The surface covered by the binder was a helical face of a DUF2383 domain-containing protein from unclassified Acidobacteriota. A threonine, a leucine and a histidine lay at its centre, with lysines and arginines around the rim.

Target sequence: MAERTEREVLQHLIEICRDGERGFRAAAEHVSQPELQTLFKHLAVQRKRFADDLVPHLQRMGANPDDGSGAATLHRGWIHLKAAVPGSHDHAIVTEAKRGEHAALDTYKDALNGMLPPTVSDLVETQCDAIEAATERIRTIDMGYA

Starting minibinder, 67 residues: SPLSKKLEEAAAKAIKLAKELKKNGKMTKEIKKMFLKYISAFIDLKEDDDEELEKQIDELFDILLSN

In silico complex, binder last:
């Protein structure tokens, strides 16, 4: 019972990070400002690493995030980047990134308050801190638009 | 790996220089653009498992974006 819930929490964290990787990679391709391009490229790489660091812990619990159609693809906040004129949409892309990051933070904070395996809690907390820092960096650049 | 160590050494030097320029009020827009090029190169060359370089890139962003 508790182990199944812990697996589901880890699977959700892995999925949110993989969505973040895809979202930031797409955002980096659509923004025009060099600091945004560089930051979003960096965050995409970071989220790939976060997911990859969690996978072994899920595998030790007898699951694999790549198995079957049960691996849900989460496309929150990143859905509408396709038709933008570069540069004219940087603020809109940043707004979507902030919304996606707030969703990731909620997921991480829920995991830290819930059924997280003790062997991964320090790792998840460190990842959560990094996501919070990333959100602040994005907010700082966004404030520069005002 | 030998490449990772060289990149980490370069990033450490970049962090030290960025801190000095910021402290002395010499972090101009043109110098920020130079650091962004260094950061982009670090990202392109970073091995997937190089956590130290990843943290160094975070630190560089913090220096460039603060005040």
């Amino acid at each position: 019972m508790a182990e199944r819930t812990e697996r589901e929490v880890l699977q959700h964290l892995i999925e949110i990070c993989r969505d973040g990787e895809r979202g930031f990679r797409a955002a980096a391709e659509h923004v025009s400002q060099p600091e945004l391009q560089t930051l979003f490229k960096h965050l995409a790489v970071q989220r790939k690493r976060f997911a990859d660091d969690l996978v072994p812990h899920l595998q030790r619990m007898g699951a694999n995030p790549d198995d079957g159609s049960g691996a849900a693809t989460l496309h929150r906040g990143w859905i509408h980047l396709k038709a933008a004129v570069p540069g004219s949409h940087d603020h809109a892309i940043v707004t979507e990134a902030k919304r996606g990051e707030h969703a990731a933070l909620d997921t991480y904070k829920d995991a830290l308050n819930g059924m997280l395996p003790p062997t991964v809690s320090d790792l998840v907390e460190t990842q959560c801190d990094a996501i919070e820092a990333a959100t602040e960096r994005i907010r700082t650049i966004d404030m520069g638009y005002a | 790996s030998p490449l990772s160590k060289k990149l980490e050494e370069a990033a450490a030097k970049a962090i030290k220089l960025a801190k000095e320029l910021k402290k002395n009020g010499k972090m101009t827009k043109e110098i920020k653009k130079m650091f962004l090029k260094y950061i982009s190169a670090f990202i392109d060359l970073k091995e997937d498992d190089d956590e130290e370089l990843e943290k160094q890139i975070d630190e560089l962003f913090d220096i460039l974006l603060s005040n």

Every structure and effect on binding described here was a computational prediction, not a measurement. Target residues are labelled as such; all others belong to the binder.

At the outset, Leu36, Ile39 and Ile43 of the binder's second helix and Ile57 and Phe61 of its third covered the patch around target Thr38 and His42. Acidic side chains formed salt bridges with target Lys41, Lys48, Arg49 and Arg137. Each mutant was made from, and compared with, the template, meaning the best design up to that point.

Following S40N+D44Y, the binder was predicted to bind far less tightly. On the second helix, Ser40 had hydrogen-bonded to target Lys41 and Asp44 had paired with its charge. The mutant could not be placed reliably on the target. Losing the salt bridge was a plausible cause, though the swaps were not separated.

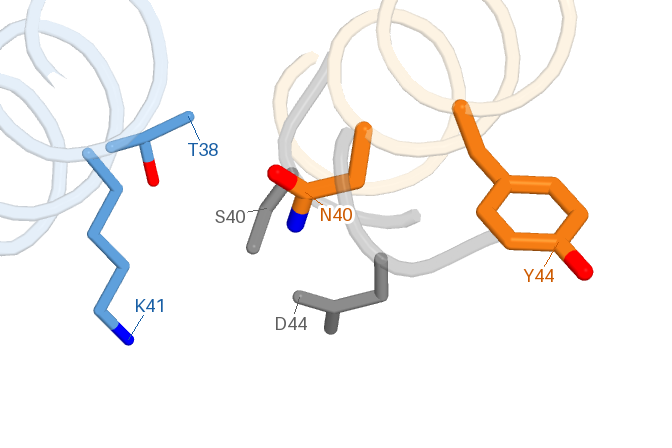
S40N+D44Y beside target Thr38 and Lys41, with old side chains gray, new ones orange and target residues blue. The close-ups each come from a single predicted structure, whose polar contacts are dashed; the text follows the consensus of the predictions, so the two can differ.

For L36H+I39L, the computed verdict was a roughly equivalent binder, and the template stayed. His36 kept the contact with target Glu35 but not with target Thr38, which Leu39 only grazed. Ser40 lost its hydrogen bond, while Ile43 gained packing on that threonine, perhaps in compensation.

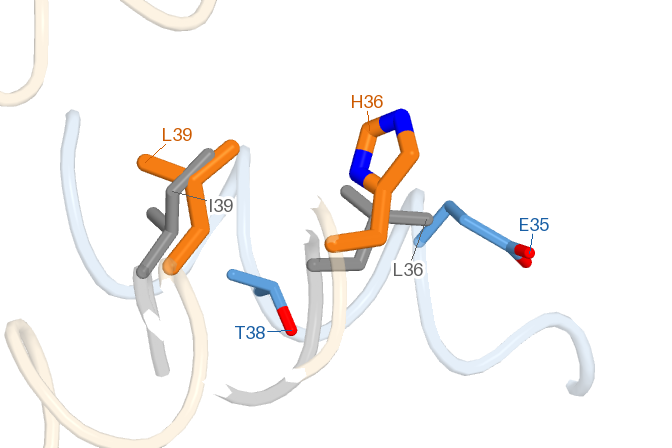
L36H+I39L beside target Glu35 and Thr38.

The predicted effect of S40N+K55N was strongly favorable, and this mutant became the template. Asn40 kept serine's hydrogen bond to target Lys41 and added both a hydrogen bond and packing with target Thr38, as suits a longer side chain with separate donor and acceptor groups. Position 55, on the third helix, made no lasting contact before or after. Asn40 was thus the likelier contributor, which also cast suspicion on D44Y in the first mutant.

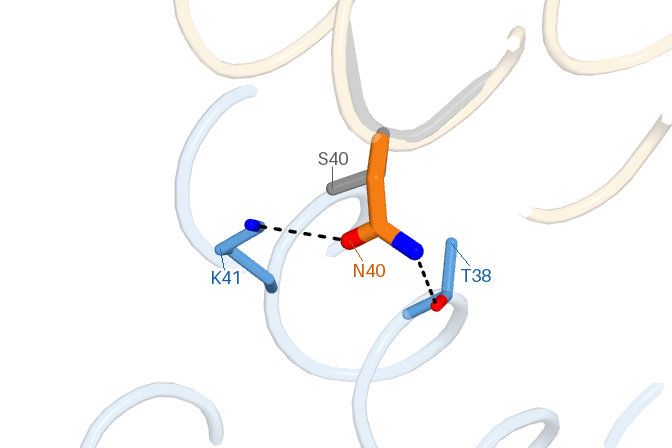
S40N beside target Thr38 and Lys41.

For F61N, binding was expected to be much weaker than the template's. Phe61 had rested on target Thr38, Leu39 and His42, in the middle of the site. No dependable complex emerged, presumably because a small polar amide could not replace that nonpolar cover.

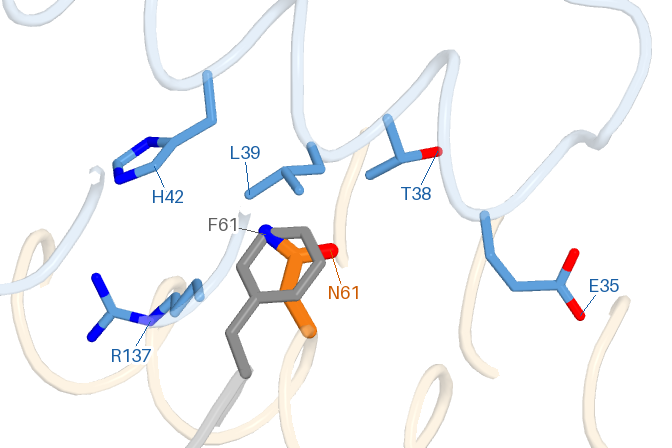
F61N among target Glu35, Thr38, Leu39, His42 and Arg137.

Introducing D44L+E54S sharply lowered the predicted affinity. Asp44 had bridged to target Lys41, while Glu54, on the third helix, had bridged to target Arg49 and leaned on target His42. Neither replacement carried a charge, which may explain why the binder's position became uncertain.

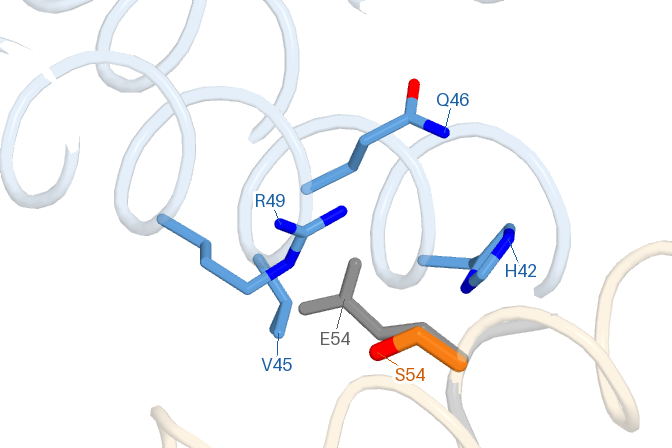
E54S overlaid on the template's pose, near target His42, Val45, Gln46 and Arg49.

With N40Y+I43S, binding probably deteriorated severely, and the prediction gave no trustworthy arrangement. Asn40 had bonded to target Thr38 and Lys41, and Ile43 had lain against target Lys41 and His42. Tyrosine may have been too bulky for the first role, or serine too small and polar for the second.

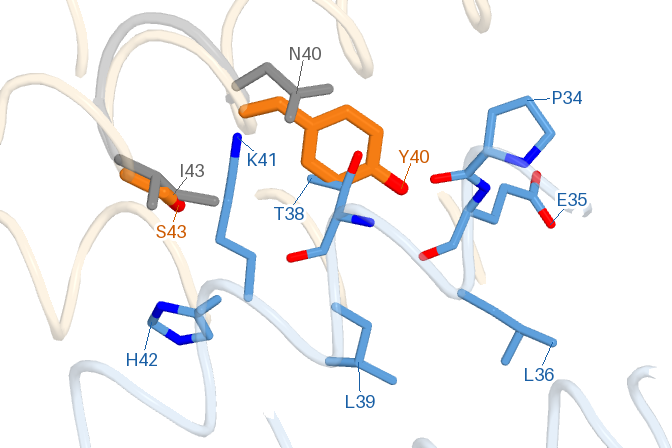
N40Y+I43S overlaid on the template's pose, near target Thr38, Lys41 and His42.

After N40D+A41F, the binder was expected to hold the target far less tightly, and its placement was unresolved. Aspartate resembles asparagine in shape but lacks its hydrogen-bond donor, which target Thr38 may have needed. Ala41 had made no steady contact, although a large ring there could have disturbed the binder's own packing.

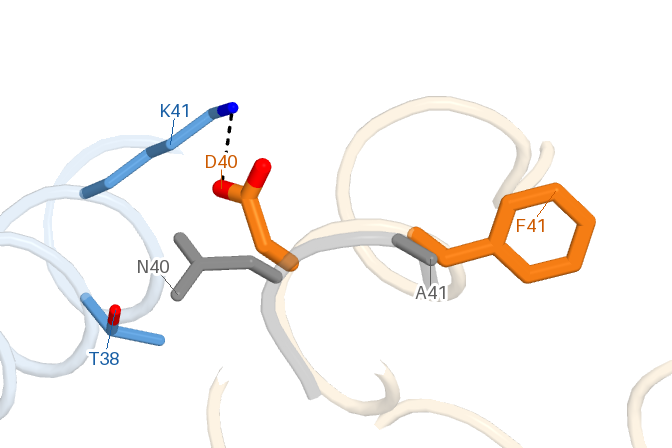
N40D+A41F beside target Thr38 and Lys41.

The computed verdict on I57H was a badly impaired binder. Ile57 had packed against target His42, and no convincing complex was found with histidine in its place. A polar ring apparently substituted poorly for branched hydrocarbon at this central position.

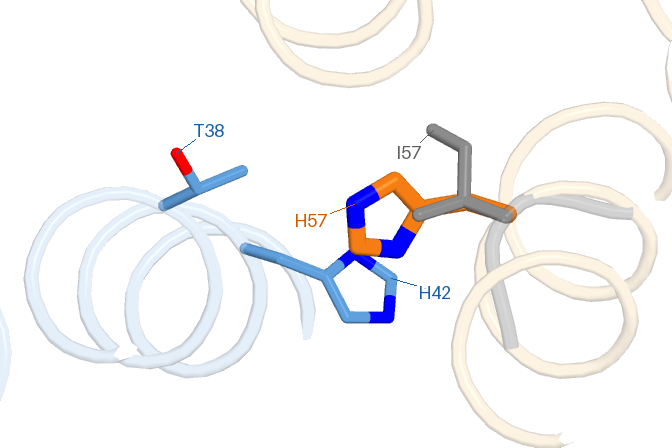
I57H overlaid on the template's pose, near target Thr38 and His42.

The modelled effect of F61Q+L65D was highly detrimental. Phe61 had covered the central patch, and Leu65, one turn along, had touched target Arg137 and Ile141. The mutant had no reliable bound position, consistent with a need for nonpolar side chains along this face of the third helix.

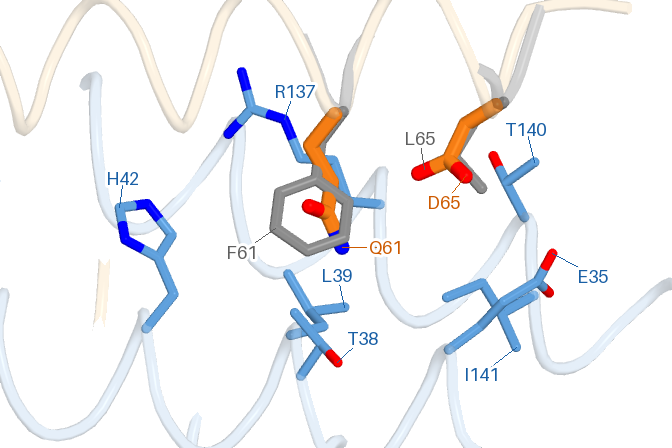
F61Q+L65D overlaid on the template's pose, near target Thr38, Leu39, His42, Arg137 and Ile141.

For E51D, binding was expected to be weaker than the template's. Glu51, early in the third helix, had both packed on target Arg49 and formed a salt bridge with it. Aspartate, one methylene shorter, made no steady contact, so charge without reach seemed insufficient. Among other shifts, Asp48 lost its bridge to target Lys48, and Lys46 came near the like charge of target Arg49.

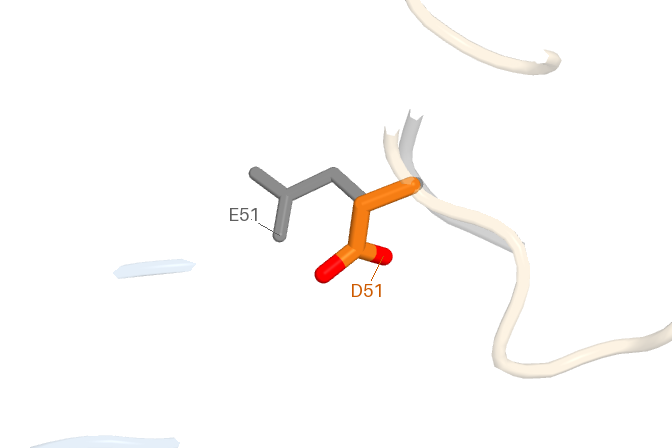
E51D with the template overlaid on the mutant's pose, and no target residue close enough to draw.

Introducing L36M+N40T greatly reduced the computed affinity. Leu36 had touched target Pro34, Glu35 and Thr38, whereas methionine reached only the glutamate. Thr40 still hydrogen-bonded to target Thr38 but no longer packed on it, and target Lys41 lost its bonds to both position 40 and Asp44. The second helix appeared to have loosened its grip.

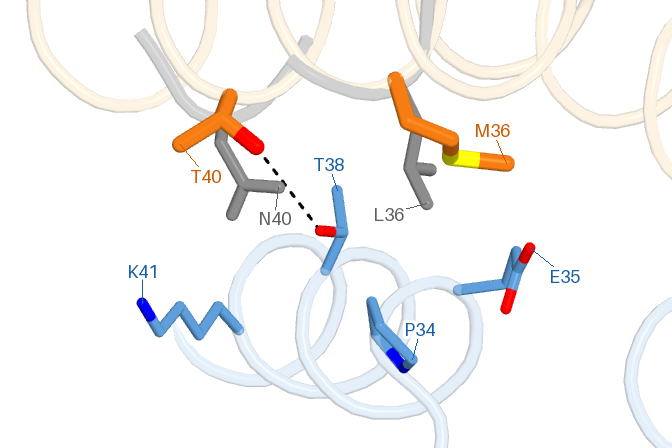
L36M+N40T beside target Pro34, Glu35, Thr38 and Lys41.

With D48Y+D58Q, predicted binding deteriorated steeply, leaving no well-defined complex. Asp48, in the loop between the two contacting helices, had paired with target Lys48. Asp58, on the third helix, had hydrogen-bonded to target His42 and bridged to target Arg137. Either lost charge could have mattered on this basic surface.

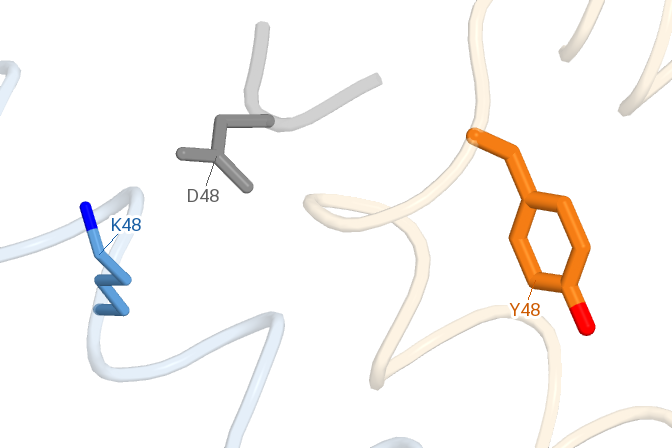
D48Y overlaid on the template's pose, near target Lys48.

Following L36I+N40Q, the binder was predicted to bind much less tightly. Of leucine's three partners, Ile36 kept only target Glu35. Gln40 merely brushed target Thr38 and Lys41, and both Ile43 and Asp44 lost hold of that lysine. Since both swaps conserved chemistry, altered branching or length was the likely problem.

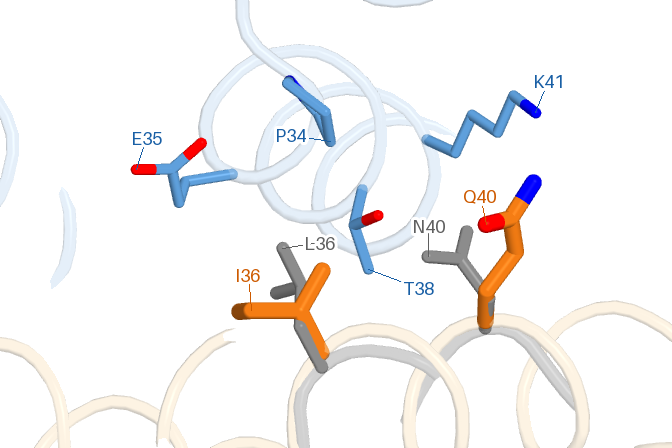
L36I+N40Q beside target Pro34, Glu35, Thr38 and Lys41.

For F61L, the computed verdict was an improved binder, which became the template. Leucine packed on target Thr38, Leu39 and His42, just as the ring had. Leu65 traded target Ile141 for target Glu35 and Leu39, and Glu54 gained contact with target Gln46, though Asp58 lost packing on target Arg137. A smaller side chain that remained nonpolar may have let the third helix settle better.

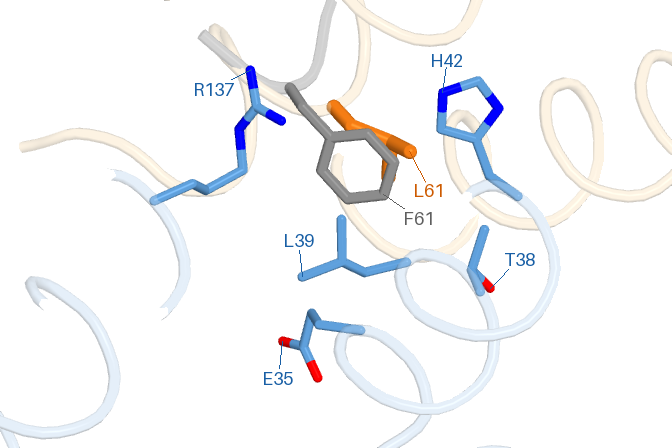
F61L among target Glu35, Thr38, Leu39, His42 and Arg137.

The predicted effect of E51I+E54M was favorable, and both swaps were carried forward. Ile51 packed on target Arg49, as Glu51 had in this template without forming a salt bridge. Met54 gave up its predecessor's bridge but still lay against target Gln46 and Arg49. Asp48 gained a backbone hydrogen bond with that arginine, and Asp58 gained packing on target His42. Arginine's hydrocarbon stem plausibly suited the nonpolar neighbors.

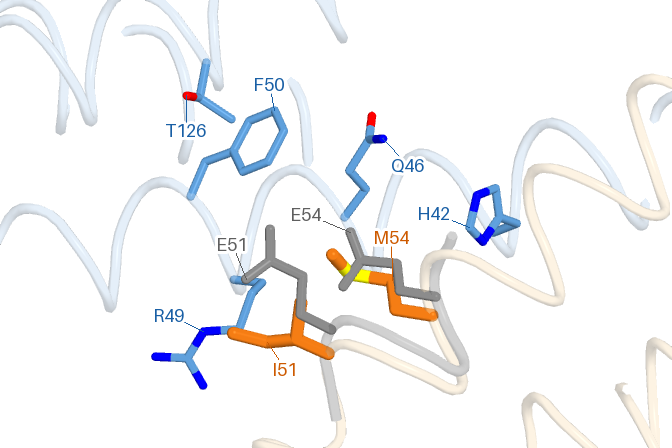
E51I+E54M near target His42, Gln46, Arg49, Phe50 and Thr126.

For M54E, binding was expected to be about on par with the template's, and Met54 was retained. Glutamate kept the same packing partners and restored the bridge to target Arg49, but the two contacts just gained by Asp48 and Asp58 disappeared. Because this reversal cost little or nothing, Ile51 probably accounted for the preceding gain.

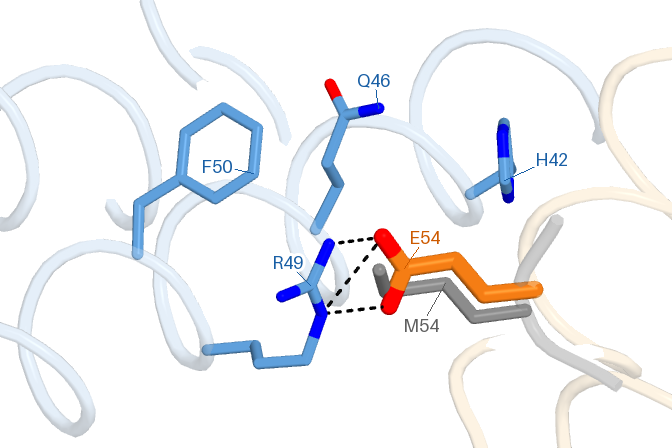
M54E near target His42, Gln46, Arg49 and Phe50.

Introducing N40K+D49L lowered the predicted affinity drastically. Asn40, which in this template hydrogen-bonded only to target Thr38, gave way to a lysine that scarcely met target Thr38 or Lys41, and Leu36 lost target Pro34. In the loop, Asp49 had only skimmed target Arg49, and Leu49 took over the backbone hydrogen bond to it from Asp48. A new bridge from Glu47 to target Arg25 did not compensate. Lysine's length and its charge beside target Lys41 were plausible culprits, although neither swap was tested alone.

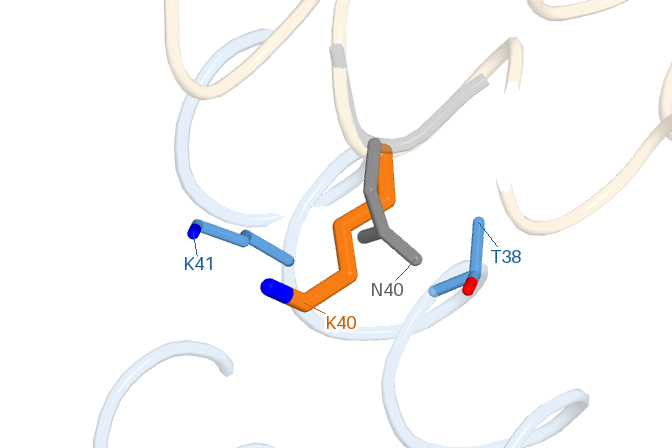
N40K beside target Thr38 and Lys41.

The best design overall carried S40N+E51I+E54M+K55N+F61L. It had a confidently modelled interface and was predicted to bind far better than the starting binder.

Final sequence: SPLSKKLEEAAAKAIKLAKELKKNGKMTKEIKKMFLKYINAFIDLKEDDDIELMNQIDELLDILLSN

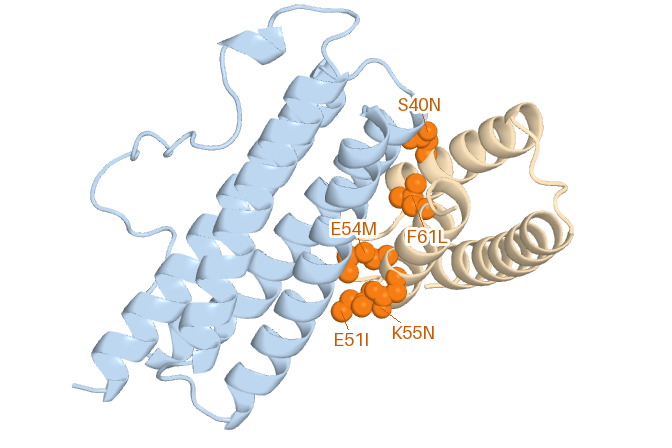
The final complex, with the target pale blue, the binder pale orange and side chains that differ from the start as orange spheres.

The predictions favored a nonpolar core over target Thr38, Leu39 and His42, built from the binder's Leu36, Ile39, Ile43, Ile57, Leu61 and Leu65, with leucine preferred to phenylalanine at 61. They favored asparagine at 40, hydrogen-bonded to target Thr38; every mutant that replaced it fared far worse, though each carried a second swap. Against target Arg49, packing seemed to count for more than charge, with isoleucine preferred at 51 and either methionine or glutamate serving at 54. The best design also kept Asp44 paired with target Lys41, and Asp58 and Asp62 with target Arg137. The predictions argued against polar side chains at 57 and 61, against a short aspartate at 51 and, on the evidence of paired swaps only, against making 43 or 65 polar or removing the acids at 44, 48 and 58.